Biochemist: A cysteine sits in a surface loop of our target, the tRNA(fMet)-specific endonuclease VapC from unclassified Candidatus Hydrogenedentes, and an antibody Fv is modelled against it.

The target sequence is MKAIDTNVLVRFLVCDDADMTERARCLFEQARDKSEPLLIPTLVLLETLWVLRSSYAFSRDTIIESVKQLLVLPSVTFESYGLVRAFIHEATSASTDLADIIIGLQAKTAGAETTMTFDSKAAKSVLFTMMPL

The starting Fv, numbered sequentially along each chain, is VH: EVQLQQSGAELVRPGASVKLSCTTSGFSVKYLFIHWVKQRPEQGLEWIGRLNPSSGKTKYDPKFQGKATITVDTSSNTAYLHLSSLTSEDTAVYYCDGQIGNLPIHYWGPGTSVTVSS VL: DIVMTQSPSSLTVTTGEKVTMTCKSSQSLLSSSFGDNQLTWYQQKPGQSPKLLIYWASVRKSGVPDRFTGSGSGTDFTLSISGVQAEDLAVYYCQNDDNERWTFGAGTKLELK

Here is the predicted structure of the unmutated complex.
Amino acid sequence: MKAIDTNVLVRFLVCDDADMTERARCLFEQARDKSEPLLIPTLVLLETLWVLRSSYAFSRDTIIESVKQLLVLPSVTFESYGLVRAFIHEATSASTDLADIIIGLQAKTAGAETTMTFDSKAAKSVLFTMMPL
Amino acid sequence: EVQLQQSGAELVRPGASVKLSCTTSGFSVKYLFIHWVKQRPEQGLEWIGRLNPSSGKTKYDPKFQGKATITVDTSSNTAYLHLSSLTSEDTAVYYCDGQIGNLPIHYWGPGTSVTVSS
Amino acid sequence: DIVMTQSPSSLTVTTGEKVTMTCKSSQSLLSSSFGDNQLTWYQQKPGQSPKLLIYWASVRKSGVPDRFTGSGSGTDFTLSISGVQAEDLAVYYCQNDDNERWTFGAGTKLELK
Repeated sequence: MKAIDTNVLVRFLVCDDADMTERARCLFEQARDKSEPLLIPTLVLLETLWVLRSSYAFSRDTIIESVKQLLVLPSVTFESYGLVRAFIHEATSASTDLADIIIGLQAKTAGAETTMTFDSKAAKSVLFTMMPL
Repeated sequence: EVQLQQSGAELVRPGASVKLSCTTSGFSVKYLFIHWVKQRPEQGLEWIGRLNPSSGKTKYDPKFQGKATITVDTSSNTAYLHLSSLTSEDTAVYYCDGQIGNLPIHYWGPGTSVTVSS
Repeated sequence: DIVMTQSPSSLTVTTGEKVTMTCKSSQSLLSSSFGDNQLTWYQQKPGQSPKLLIYWASVRKSGVPDRFTGSGSGTDFTLSISGVQAEDLAVYYCQNDDNERWTFGAGTKLELK
């Protein structure tokens, strides 16, 4: 089983370079044909969310839809499907920053009861707790 | 948010040409597959063709080969559909659609009405 | 060329009923690149542009009510609406959503009462 980095995933999603996009497409096609899905690590997912927003100006809704489509794509697999499903649920029901949702969910998966924050917006999520005065 | 805006209604004579515009806001047109779709009154949807953003290449339905030309101007964030040698059969609403990347993420324009009056 | 055949051409139903409509393609829509059927369902209300409901035959787009269900694979596809509402009055189109070429079905018109 092979993993992909952020650059490969972004080329596949955005199609902004003809040669790299075609090579990424061929990799995904081979993964499907061999029944050997490409692994998307949680860190790659997190970086991809930032790149889509910062470099390509994807809206929140477009980013969420992209992740939903990746979740059901047979050529890929995720480090944690449970985290990605919880991410989609939280991202569609709240206004919490997408990166903070991943951070909070990953901390909970690792056994944390909460994630401490200075950010009052993040603290509105049940995943976070505001730092005491 | 991504929005496509299309140019206003056109009334044209047979044999003339028309150039319809589709301006993207909230996203760069250089990352969109631009599709054009024709719908005659009380009729279904007909695919005209598309422009691939990464290669710049177009593909057309054979019915529109020589009739339609799709272009994009990245500096104005606008895609165009040029229709030549207009006849009454070209009277329709023309939709643009922006597709993001390899995924079925589509944004439809509101359509432009073209009337070819004999 | 792929031909998309929709049936029936129209349906008349009462609100709250279940509606089923079909789409058949002349060739398999299963894509080797994505491993999914490249079949999209649209809703078009009078005077409006098409609205995407279902992609890859069965995946509901965000914001689409869960009463809309797509199913099928290969050449035979179905759109079902459980508990039809007045706002569902529209023409429904299936589409081969192939990057090389799109083909639309002729549509199924949903009428109430």

Structural biologist: That cysteine is Cys15. The structures and effects I describe are a model's predictions, plausible but untested by experiment. I label antibody residues heavy or light; the rest belong to the target.

Biochemist: The first trial is heavy Phe33→Met/Ser54→Thr. What do those residues touch?

Structural biologist: Heavy Phe33, in CDR-H1, rests on Cys15, and heavy Ser54, in CDR-H2, meets Asp17 and Ala18. Predicted affinity falls. No reliable binding geometry emerges, and either change could be responsible.

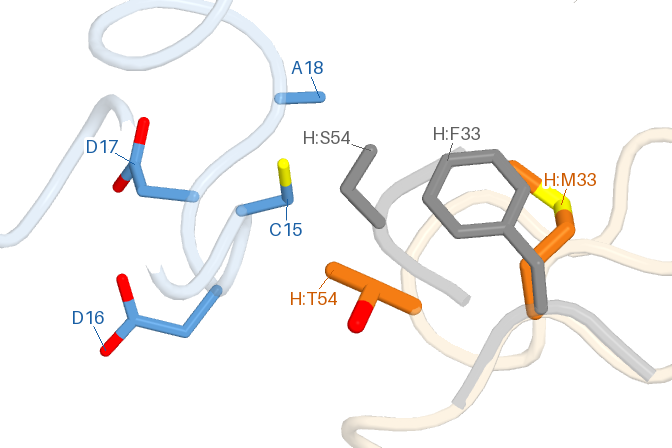
Heavy Phe33→Met/Ser54→Thr overlaid on the parent's pose near Cys15, Asp17 and Ala18, with old side chains gray, new ones orange and target residues blue. Only one of the repeated predictions is pictured each time, with dashes for its possible hydrogen bonds; the description keeps to bonds found in a majority of the models.

Biochemist: What about heavy Ile100→Lys/Tyr107→Phe, in CDR-H3?

Structural biologist: Heavy Ile100 lies against Phe58, and heavy Tyr107 hydrogen-bonds to Thr62. The pair is expected to reduce affinity, and its placement is uncertain. A charge beside a hydrophobic ring could hurt, as could losing the hydroxyl.

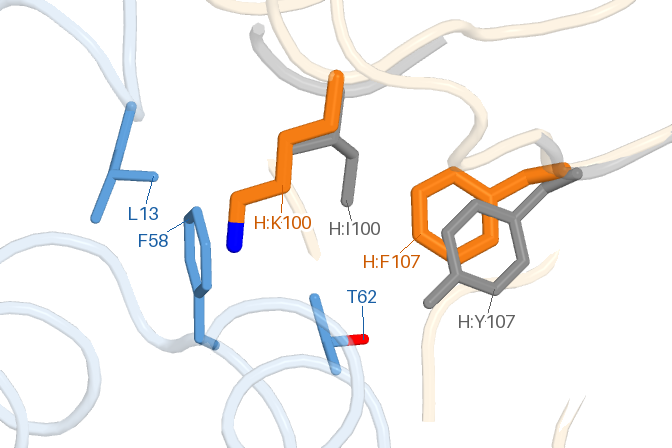
Heavy Ile100→Lys/Tyr107→Phe overlaid on the parent's pose, with Leu13, Phe58 and Thr62.

Biochemist: And heavy Ile105→Phe?

Structural biologist: This CDR-H3 isoleucine nestles against a helix, touching Thr62, Glu65, Ser66 and Gln69. With phenylalanine, predicted affinity falls. The model cannot place the variant confidently; perhaps the ring is too bulky there.

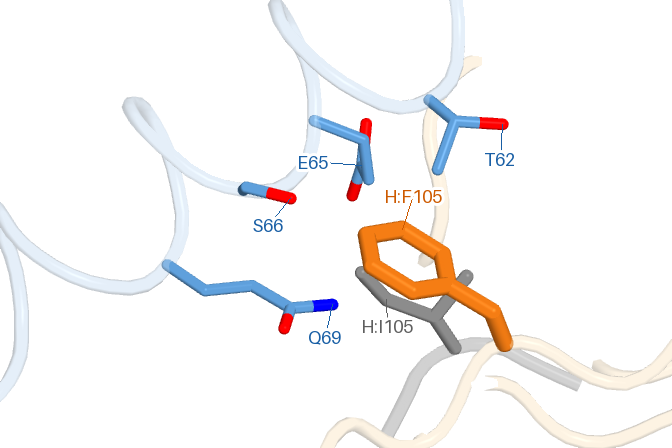
Heavy Ile105→Phe with Thr62, Glu65, Ser66 and Gln69.

Biochemist: How does light Tyr55→Phe fare?

Structural biologist: This framework tyrosine hydrogen-bonds to Glu65 and leans on Gln69. The change is expected to reduce affinity, leaving no dependable pose. Only the hydroxyl is removed, so it probably helps against this polar stretch.

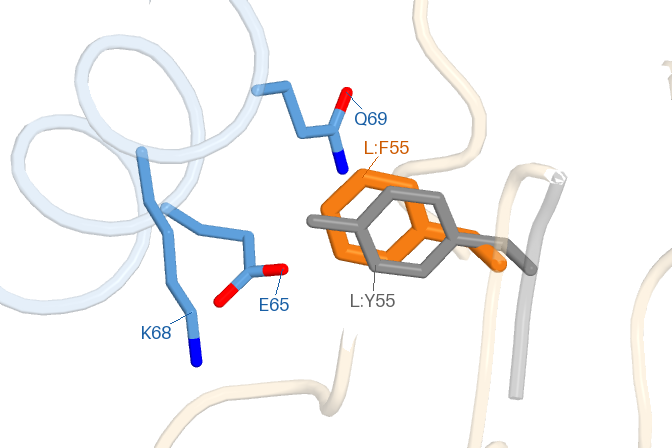
Light Tyr55→Phe with Glu65, Lys68 and Gln69.

Biochemist: What happens with heavy Phe33→Tyr?

Structural biologist: The original ring contacts Cys15. Predicted affinity rises, and this variant becomes the parent. The tyrosine only grazes Cys15, so the contacts do not explain the gain.

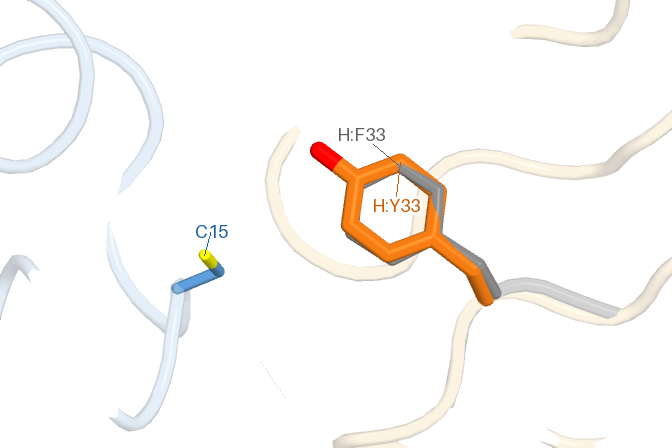
Heavy Phe33→Tyr beside Cys15.

Biochemist: Then heavy Tyr33→Asn?

Structural biologist: That replaces a ring making only marginal contact with Cys15. Predicted affinity falls sharply, with no convincing pose. Since phenylalanine and tyrosine both support a complex, I suspect an aromatic ring helps shape the antibody's binding surface.

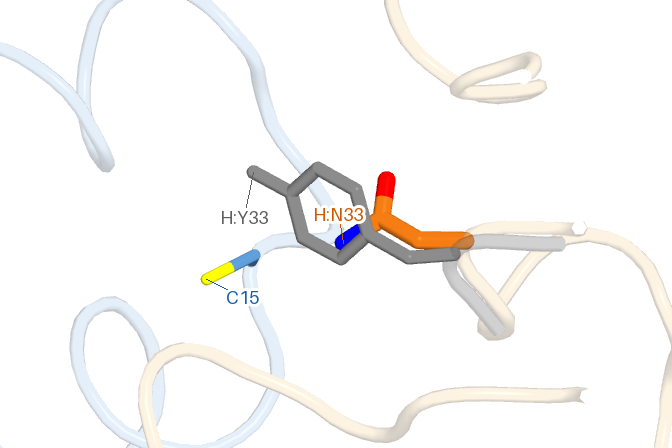
Heavy Tyr33→Asn beside Cys15.

Biochemist: What does heavy Asn102→Tyr do?

Structural biologist: The asparagine, in CDR-H3, fits against Phe12 and Arg25, hydrogen-bonding to the backbone of Phe12 and to Arg25. Tyrosine is expected to reduce affinity greatly. Its placement is unresolved, but a long aromatic side chain probably cannot reproduce the small amide's bonds.

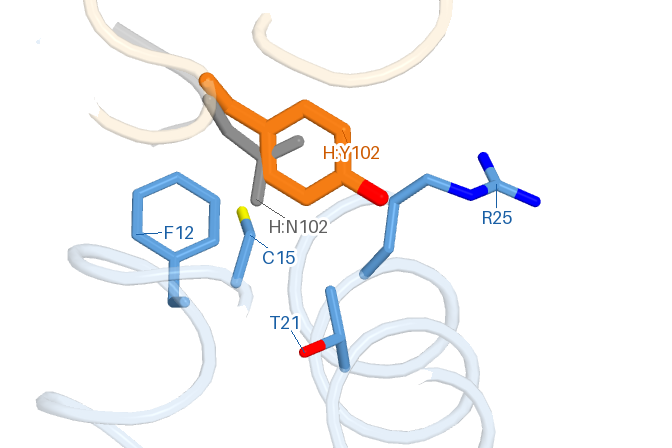
Heavy Asn102→Tyr with Phe12, Cys15, Thr21 and Arg25.

Biochemist: Nearby in that loop, heavy Pro104→Gln?

Structural biologist: The proline touches Gln69 and bonds to it through its backbone. This change is expected to enhance affinity, and it joins the parent. Glutamine keeps the backbone hydrogen bond but loses the packing, so any benefit may come from a less constrained loop.

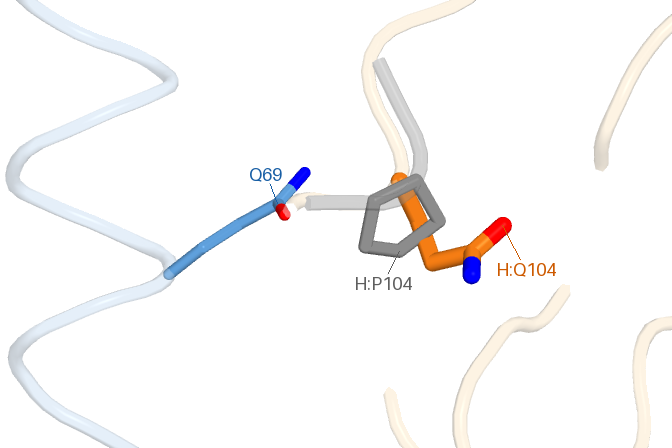
Heavy Pro104→Gln beside Gln69.

Biochemist: In CDR-L1, what about light Phe34→Lys?

Structural biologist: That ring sits on Phe12 and Leu73. Predicted affinity stays about level, so the parent is kept. Lysine just brushes Arg32, Leu73 and Pro74. The contacts do not show why losing the ring costs so little here.

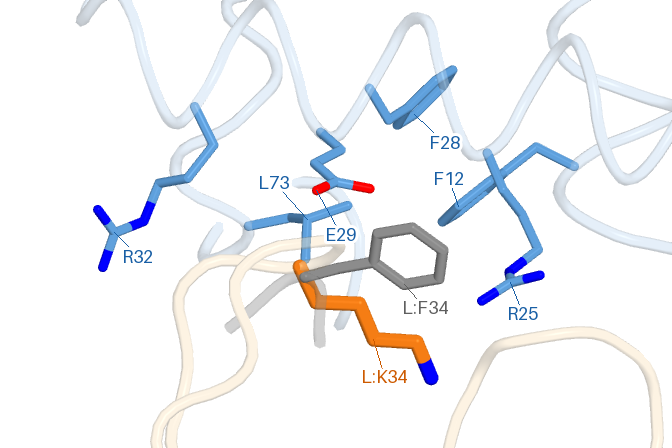
Light Phe34→Lys with Phe12, Arg25, Phe28, Glu29, Arg32 and Leu73.

Biochemist: And heavy Tyr31→Ile?

Structural biologist: This CDR-H1 tyrosine covers Val14, Asp16 and Tyr56. Little change in affinity is expected, and the tyrosine stays. Isoleucine still reaches Val14 and Tyr56. Heavy Asn102 gains a backbone hydrogen bond with Leu13 but stops packing against Phe12, and heavy Tyr33 leaves Cys15. The gains and losses may cancel.

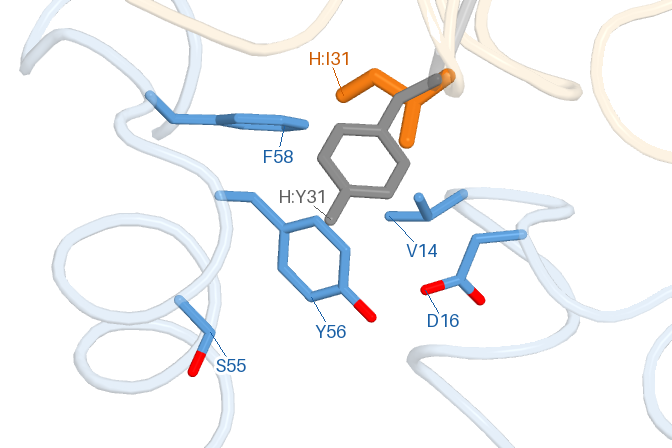
Heavy Tyr31→Ile with Val14, Asp16, Tyr56 and Phe58.

Biochemist: What follows from light Tyr55→Lys?

Structural biologist: In this parent, the tyrosine rests on Gln69 without its earlier bond to Glu65. Predicted affinity falls steeply, and no trustworthy pose is found. Although lysine could in principle pair with Glu65, this result and the phenylalanine one suggest that both ring and hydroxyl matter.

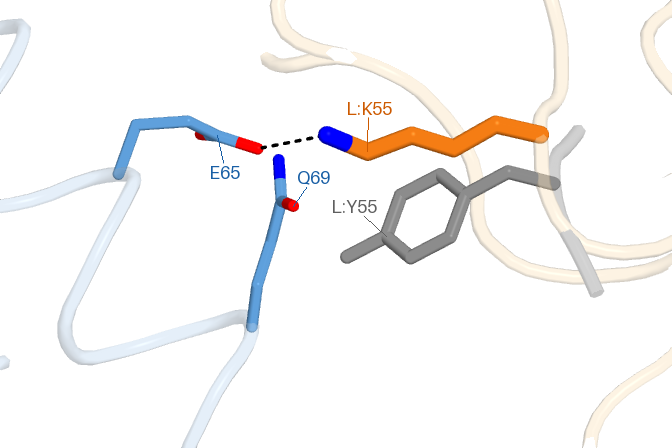
Light Tyr55→Lys with Glu65 and Gln69.

Biochemist: How about heavy Ser54→Ala/light Gly35→Val?

Structural biologist: The serine meets Asp16, Asp17 and Ala18, while the CDR-L1 glycine scarcely reaches Arg32 and Pro74. Together the changes are expected to enhance affinity greatly, and both enter the parent. Heavy Ala54 contacts Cys15, Asp17 and Ala18, light Val35 settles on Leu73 and Pro74, and light Asp36 gains a salt bridge with Arg32. Added nonpolar packing and that charge pair plausibly help, but neither change can be credited alone.

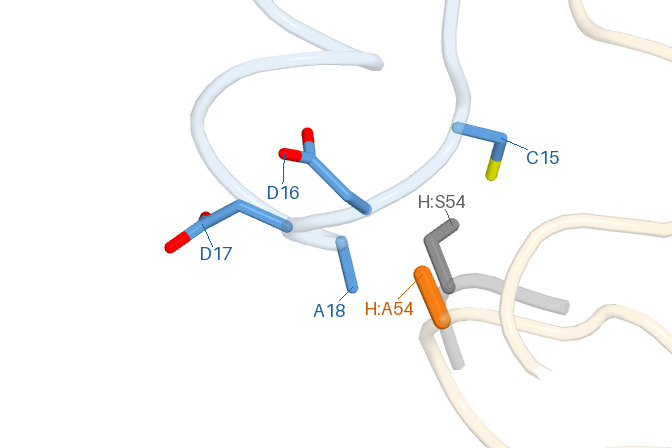
Heavy Ser54→Ala with Cys15, Asp16, Asp17 and Ala18.

Biochemist: In CDR-L3, light Asn99→His?

Structural biologist: The asparagine is just within reach of Glu29. Predicted affinity hardly moves, and the parent stands. Histidine lies against Arg25 while light Phe34 loses touch with Glu29, possibly an even trade.

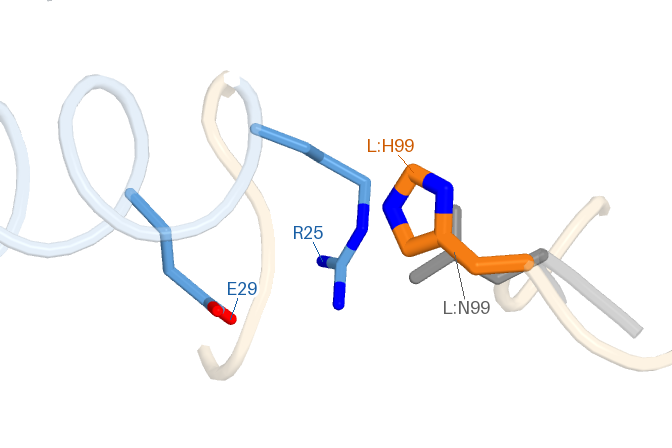
Light Asn99→His with Arg25 and Glu29.

Biochemist: What about heavy Ile100→Pro?

Structural biologist: The isoleucine still contacts Phe58. Proline is expected to reduce affinity, so it is not adopted. Yet it keeps that contact and adds a backbone hydrogen bond with Cys15, while heavy Phe27 picks up Tyr56. The contacts do not account for the loss; proline may strain the loop.

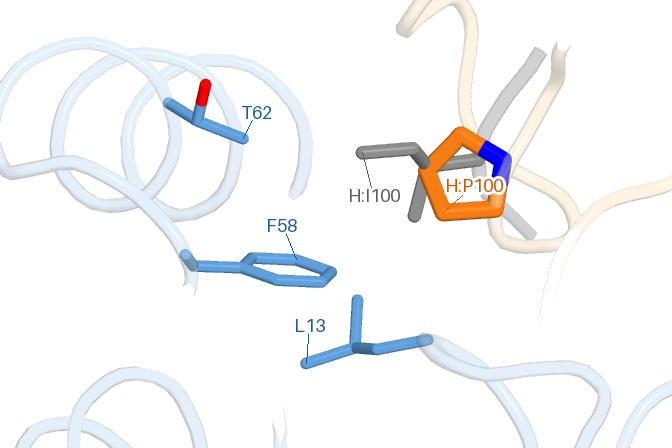
Heavy Ile100→Pro with Leu13, Phe58 and Thr62.

Biochemist: And light Phe34→Ala?

Structural biologist: The ring now spans Phe12, Phe28, Glu29 and Leu73. Here predicted affinity falls. Alanine retains only Phe12, though light Tyr55 regains its bond to Glu65. Since lysine is tolerated in an earlier parent, side-chain length may matter more than aromaticity.

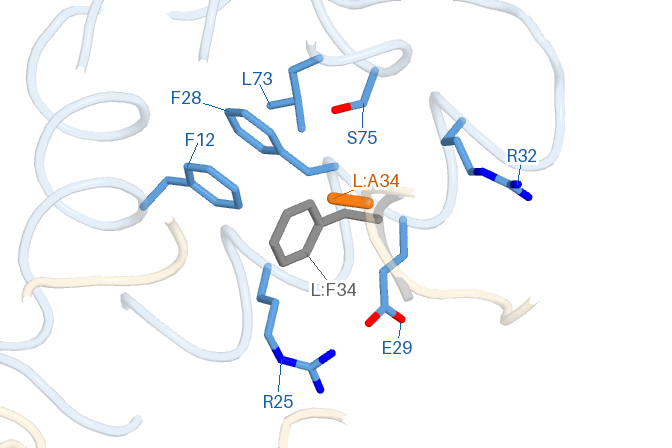
Light Phe34→Ala with Phe12, Arg25, Phe28, Glu29, Arg32 and Leu73.

Biochemist: What does light Ser31→Arg do?

Structural biologist: This CDR-L1 serine has no persistent target contact. Predicted affinity is essentially unchanged, and the parent is retained. Arginine lies along Arg32 and forms a salt bridge with Asp33. The cost of shedding water, or the neighboring positive charge, may offset that bridge.

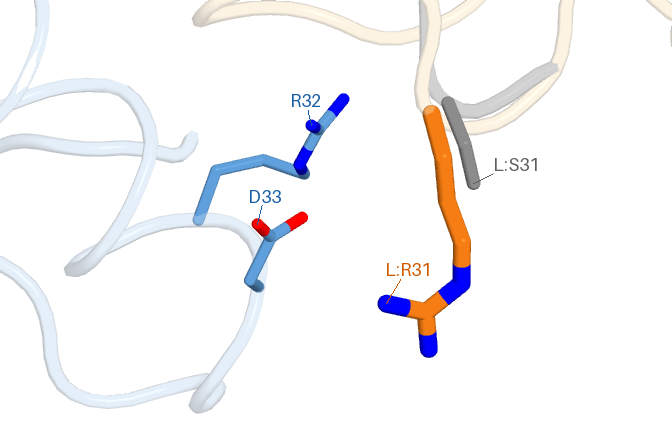
Light Ser31→Arg with Arg32 and Asp33.

Biochemist: Which design comes out best overall?

Structural biologist: The one carrying heavy Phe33→Tyr/Ser54→Ala/Pro104→Gln and light Gly35→Val. Its predicted affinity is far above that of the starting design, and its interface is modelled with confidence.

Its sequence is VH: EVQLQQSGAELVRPGASVKLSCTTSGFSVKYLYIHWVKQRPEQGLEWIGRLNPASGKTKYDPKFQGKATITVDTSSNTAYLHLSSLTSEDTAVYYCDGQIGNLQIHYWGPGTSVTVSS VL: DIVMTQSPSSLTVTTGEKVTMTCKSSQSLLSSSFVDNQLTWYQQKPGQSPKLLIYWASVRKSGVPDRFTGSGSGTDFTLSISGVQAEDLAVYYCQNDDNERWTFGAGTKLELK

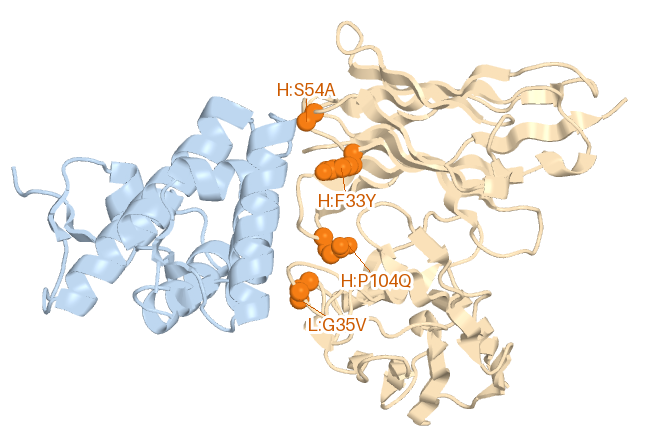
The whole final complex, with the target pale blue, the antibody pale orange and side chains that differ from the start as orange spheres.

Biochemist: So what does this target want from a binder?

Structural biologist: The predictions favor a CDR-H3 with isoleucine at heavy 100 against Phe58, a small amide at heavy 102 bonding to the Phe12 backbone and Arg25, and an aliphatic side chain at heavy 105 against Thr62 and Ser66. Glutamine is preferred to proline at heavy 104, whose backbone bonds to Gln69. Heavy Leu103 and light Trp56 also pack broadly, though no trial varies them.

Tyrosine is favored at heavy 33, by Cys15, and at light 55, by Gln69. The hydrophobic surface from Phe12 to Leu73 and Pro74 suits a sizable side chain at light 34 and valine at light 35, that valine being supported only in combination with alanine at heavy 54.

The predictions argue against bulky rings at heavy 102 or 105, proline at heavy 100, and trimming heavy 33 or light 34 to a small residue. They also disfavor replacing light Tyr55 with phenylalanine or lysine. Extra contacts from light 31 or 99 bring no clear predicted gain.